# Nanobody mutations at the interface with an archaeal DUF424 family protein

The target is a DUF424 family protein from Archaea.

Target sequence: MQKEKFIAWLKQFSHPVGHTIAACDLPLLGRTLTLNSNGKEISVNAGFYGGKKVTKDELIFHLKRGDFLNLIGQEVVTTAEEIGAAHKESKVFLSSENDEEVPHVQVYKMKI

Starting nanobody, numbered sequentially along the chain: EVQLVESGGGLVQAGGSLRLSCVASGIILNNFAMAWYRQPPGNERDWVATILPDGTHYADSVKGRFTVSRDNAKNTLYLQMNSLEPEDTATYYCWDLLTGIWGQGTLVTVSS

Predicted starting complex, target first:
Amino acid sequence: MQKEKFIAWLKQFSHPVGHTIAACDLPLLGRTLTLNSNGKEISVNAGFYGGKKVTKDELIFHLKRGDFLNLIGQEVVTTAEEIGAAHKESKVFLSSENDEEVPHVQVYKMKI
Amino acid sequence: EVQLVESGGGLVQAGGSLRLSCVASGIILNNFAMAWYRQPPGNERDWVATILPDGTHYADSVKGRFTVSRDNAKNTLYLQMNSLEPEDTATYYCWDLLTGIWGQGTLVTVSS
């Protein structure tokens, strides 16, 4: 049980009012997806999502401590929903070139 | 593509006022977690103010003089700057906390 299986890319941004966690599923980094609601292209930008590879346990650690979450992909979004960091009704859907549906969620945690 | 465009900078005398605008263009916008930063000539970017759904936050150096607001109908973030001082001279940037996107900046010069 000491094997590490990476499931996501993760980058953290620190600023005075909190920390942003940007994370995406491993296969998604650098891809361009299409927002289902209006057809516009969304880039899974390596400069924003492409920090380090993380295991599921590491992802959960950051999701719990982050104040703002920007998550893209089935693995990272499902994990956030499972731990209560994201509400299931908050996600939107993107499409890949192969018509694969990709969930995306942005979370602002209440501080007051 | 998502872009942030600042405007409203210029030359103003000390004691004067100026209002900066930041217009978001693109398909994923978060008008609820945005910040203003400034970069004085030859210096690093400094945090100025942040607007969140539950309130606004200001750097000590601008409290009481600067006010952040937003106009959802125009998809625009504002920075009202009053009682300007020469040390407020800087390039002002808006930044989206949830996408990590910076604007190109608008220059404010305060003369004595």

All structures and changes in binding described here come from computation, not experiment.

## CDR3 and CDR2 around target F68

The first round introduces L97N into CDR3 of the starting design, which serves as the template, and the mutation is computed to be unfavorable. The binder's L97 lies against target H15 and F68, while its backbone forms a hydrogen bond with target T20. With asparagine, no reliable complex is predicted. A polar amide probably makes a poor substitute for leucine beside these two rings.

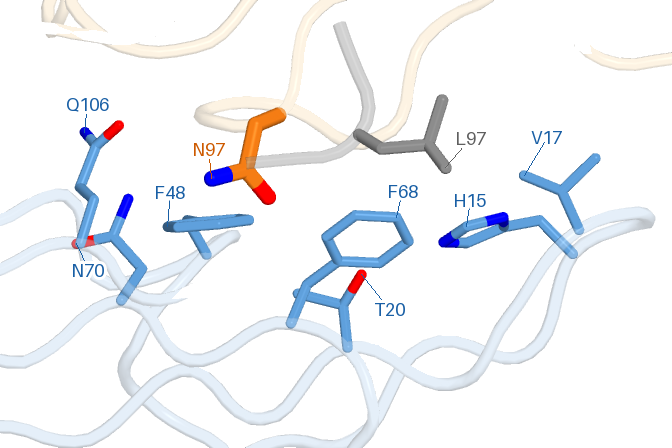
L97N near target H15, T20 and F68, with the old side chain in gray, the new one in orange and target residues in blue. Each close-up shows one of several predicted models, with close polar atoms joined by dashes; the description keeps to bonds found in a majority of the models.

L52F, in CDR2, underperforms in silico. The template's leucine also touches target F68, but the phenylalanine variant has no well-defined binding mode. Although pairing two aromatic rings can be productive, this site may lack room for the second.

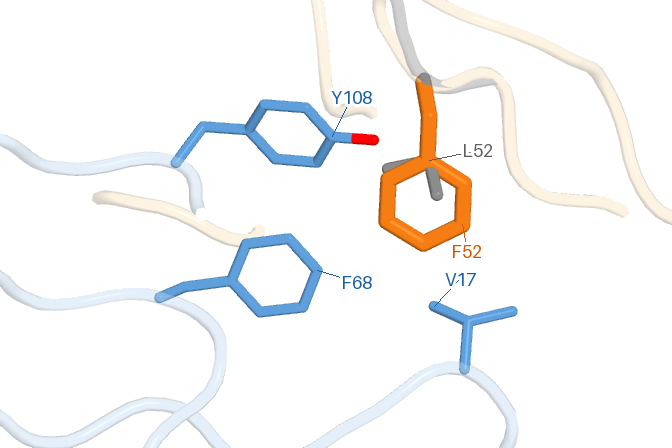
L52F, overlaid on the template's pose, with target V17, F68 and Y108.

Two residues along, D54M is predicted to be damaging. The binder's aspartate rests against I112, the target's last residue. Methionine might seem a better partner for isoleucine, yet its variant cannot be placed with confidence. The carboxylate may help shape the CDR2 turn or suit the polar surroundings, which include target Y108 and K111.

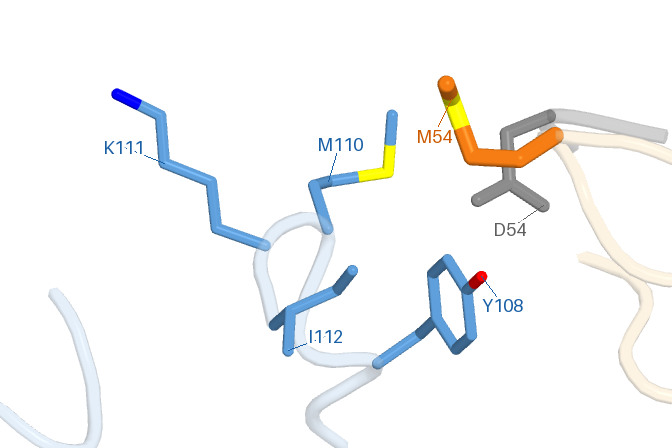
D54M beside target Y108, M110, K111 and I112.

Back in CDR3, L98D is computed to be unfavorable. L98 is another binder residue in contact with target F68, and its backbone hydrogen-bonds to target N70. The aspartate variant's position on the target is uncertain, plausibly because a charge is costly to bury against a phenyl ring.

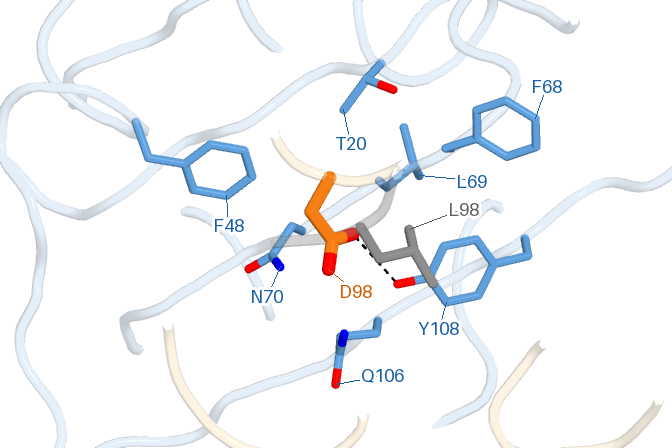
L98D with target F68, N70 and Q106.

## CDR1 and the CDR3 contacts near target T20

The CDR1 mutation I28P is predicted to be tolerated, performing about as well as the template. Neither isoleucine nor proline makes a lasting contact with the target here, so there is apparently little to gain or lose. The template keeps I28.

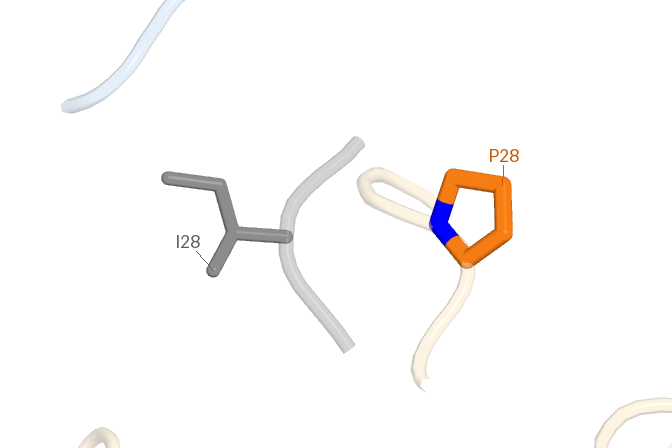
I28P, with the template overlaid on the variant's pose and no target residue near enough to draw.

In the next round, L98V underperforms in silico. Valine preserves hydrophobic character, but the model no longer settles on a trustworthy complex. Being nonpolar is thus insufficient at this position. The shorter, β-branched side chain may fail to reach target F68, or may disturb the backbone that bonds to target N70.

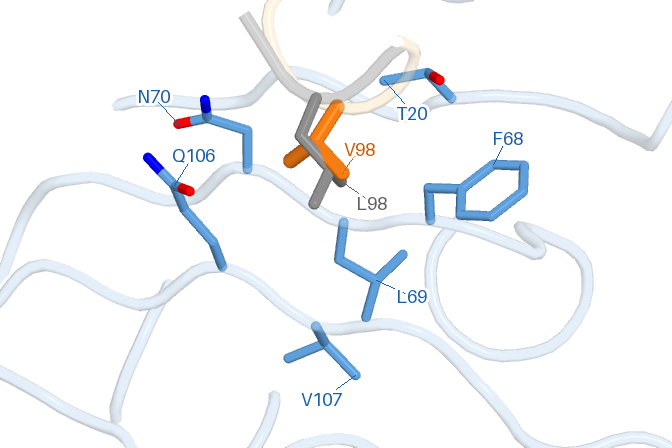
L98V with target T20, F68 and N70.

At the neighboring position, L97F is predicted to be damaging. It enlarges the side chain that meets target H15 and F68, and leaves the binding mode unresolved. Together with L97N, this suggests a site that accepts an aliphatic group of leucine's size more readily than an amide or a ring.

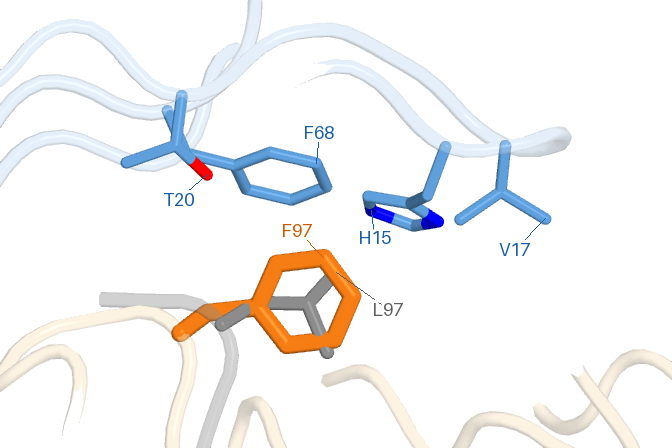
L97F with target H15, V17, T20 and F68.

G100T, further along CDR3, is computed to be neutral. The binder's glycine only grazes target F48, whereas threonine sits against both F48 and F13. However, binder W95 loses its own contact with target F13, so the gain may be offset by the loss. G100 stays in the template.

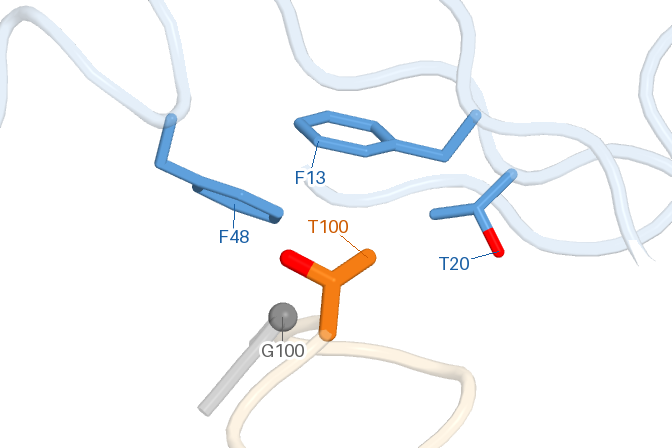
G100T with target F13, T20 and F48.

L98T is computed to be unfavorable. Threonine combines valine's short, branched shape with a hydroxyl group, and again no dependable pose emerges to compare with leucine's contacts at target F68 and N70. Aspartate, valine and threonine are all smaller than leucine, which points to nonpolar reach as the likely requirement.

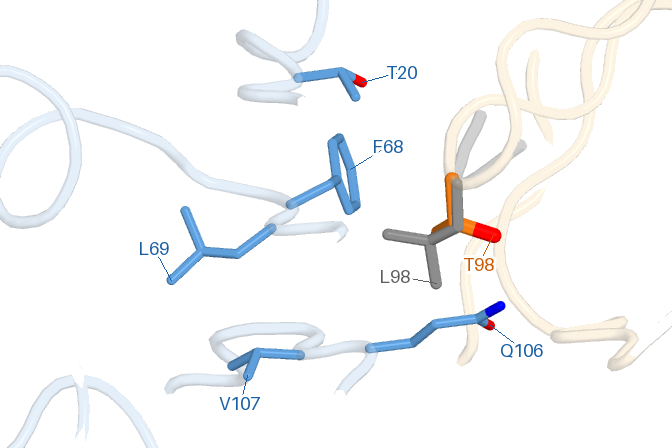
L98T with target T20, F68 and Q106.

## CDR2 against target V17 and Y108

P53I underperforms in silico. In the template, the binder's proline lies against the ring of target Y108, whereas the isoleucine variant lacks a convincing docked arrangement. Proline both restricts the backbone and presents a compact surface suited to aromatic rings, and isoleucine may reproduce neither property.

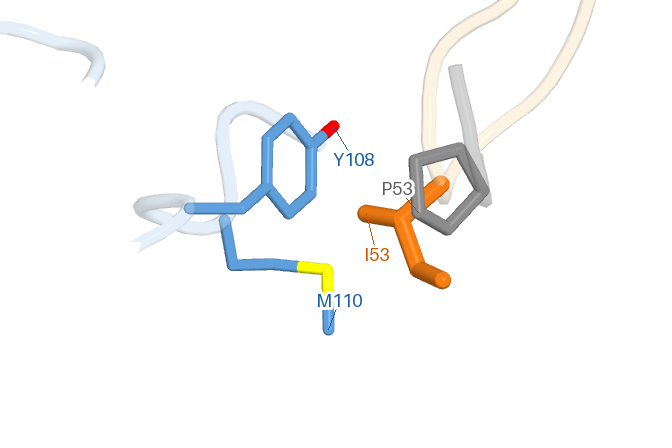
P53I, overlaid on the template's pose, with target Y108 and M110.

The following round tests T50W, which is predicted to be damaging. The binder's small threonine meets V17 in a target loop, a loop that binder W47 and H57 also touch. The tryptophan variant yields no credible complex, perhaps because an indole crowds this close approach.

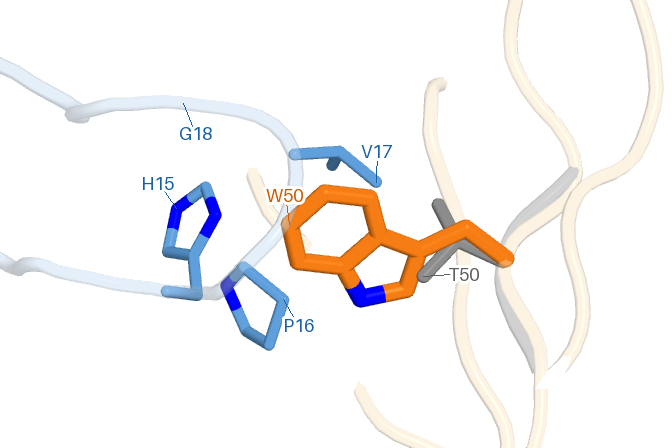
T50W, overlaid on the template's pose, with target H15, P16 and V17.

L52W is computed to be unfavorable. As with phenylalanine, replacing the leucine that contacts target F68 leaves the binder's placement in doubt. The two aromatic results support the inference that position 52 has limited space.

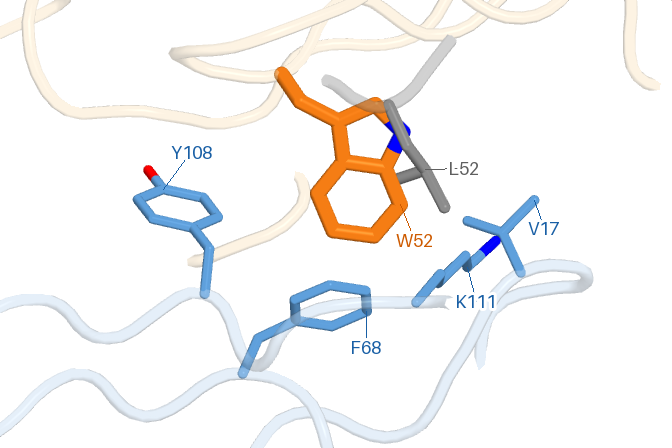
L52W with target V17, F68 and Y108.

## CDR1 and CDR3 along the target's strands

In CDR1, N30I underperforms in silico. The binder's asparagine only brushes target Q106, yet isoleucine leaves the complex poorly determined. So slight a contact does not explain the result, and an effect on the loop's conformation is one possibility.

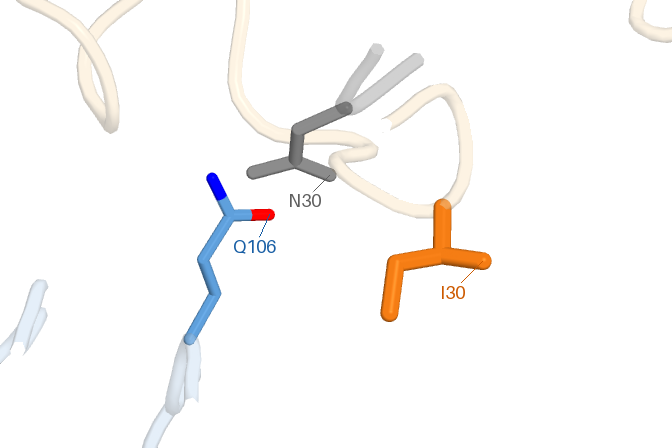
N30I, overlaid on the template's pose, with target Q106.

The adjacent mutation L29F is predicted to be advantageous. Leucine has no persistent contact with the target, while phenylalanine rests against V92 and Q106, both in target strands. The larger, flat side chain probably spans a gap that leucine leaves open, covering the valine and the nonpolar part of the glutamine. The F29 design becomes the template.

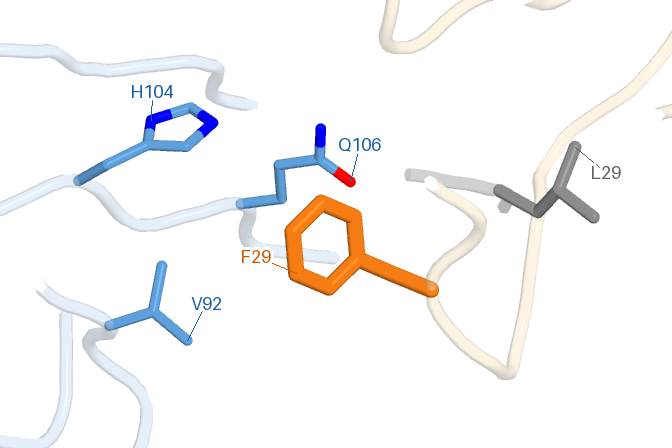
L29F, with the previous template overlaid on the new pose, beside target V92, H104 and Q106.

Made on this background, I27S outperforms the template in silico. The binder's isoleucine touches target L35, K40 and I42, whereas serine makes no stable contact. Its neighbors change, however: binder I28 now meets target L35 and I42, and binder F29 extends to target V105, although binder W95 loses target F13. The smaller residue appears to let CDR1 resettle, with I28 taking over the hydrophobic patch. S27 joins F29 in the template.

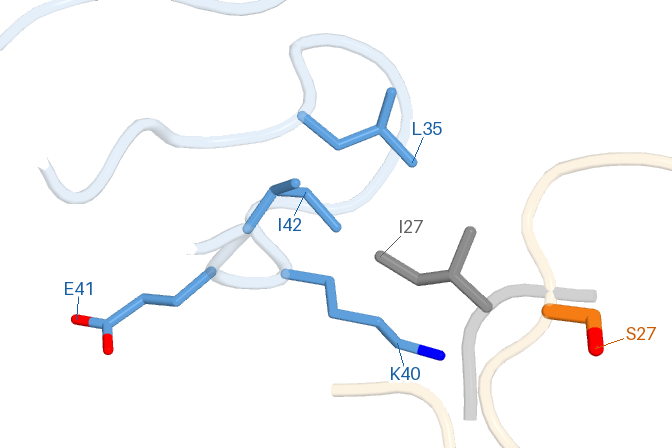
I27S with target L35, K40 and I42.

In CDR3, L97I is computed to be favorable and is carried forward. Isoleucine retains leucine's contacts with target H15 and F68, as well as the backbone hydrogen bond to target T20, so the contacts alone do not account for the gain. Unlike asparagine or phenylalanine, it preserves both size and aliphatic character, and its β-branch may refine the fit or favor an extended backbone.

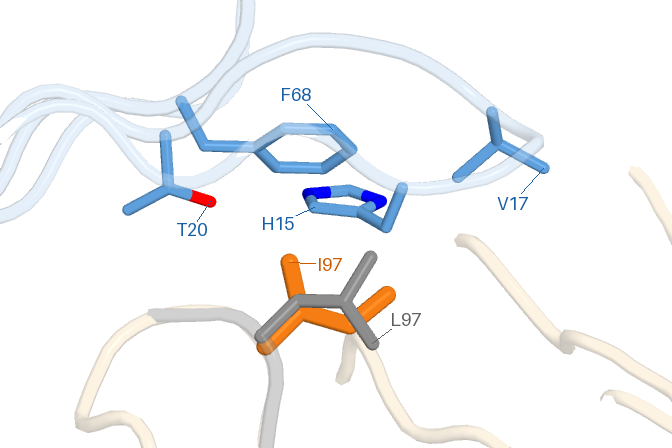
L97I with target H15, T20 and F68.

## The interface as a whole

The best design combines I27S, L29F and L97I. It is predicted to bind far better than the starting nanobody, with a confidently modelled interface.

Final sequence: EVQLVESGGGLVQAGGSLRLSCVASGSIFNNFAMAWYRQPPGNERDWVATILPDGTHYADSVKGRFTVSRDNAKNTLYLQMNSLEPEDTATYYCWDILTGIWGQGTLVTVSS

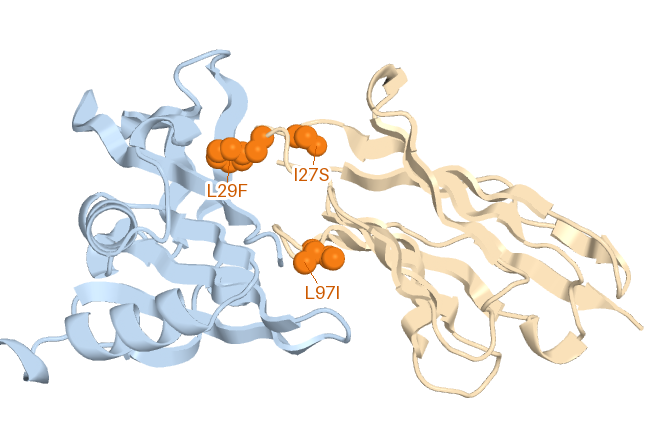
The final complex, with the target in pale blue, the binder in pale orange and the side chains that differ from the start as orange spheres.

The predictions favor a hydrophobic core around target F68, formed by binder A33, L52, I97 and L98 and accompanied by backbone hydrogen bonds from positions 97 and 98 to target T20 and N70. Medium-sized aliphatic side chains suit this core best: leucine at 52 and 98, and isoleucine ahead of leucine at 97. The substitutions to avoid are aromatic rings at 52 or 97, a polar amide at 97, and shorter residues at 98, whether charged, polar or nonpolar.

Around the core, binder W95 meets target H15, W47 meets target P16, and T50 and H57 meet target V17. Target Y108 is contacted by binder L52, P53 and D54, and in the final model D54 also hydrogen-bonds to it and touches target M110. Here the predictions prefer a small residue at 50, proline at 53 and aspartate at 54 over the bulkier hydrophobic replacements tested.

In CDR1, they favor an aromatic residue at 29, lying across target V92, H104, V105 and Q106. They also favor a small serine at 27, which leaves binder I28 to cover target L35, I42 and V92. Proline is tolerated at 28 before these contacts form, but that tolerance may not carry over. Asparagine is preferred to isoleucine at 30, and binder N31 and E1 add modelled hydrogen bonds to the backbone of target Q106 and S43, respectively. Overall, the predictions favor added bulk only where it appears to fill a gap, as at 29, and closely conserved size and shape around target F68.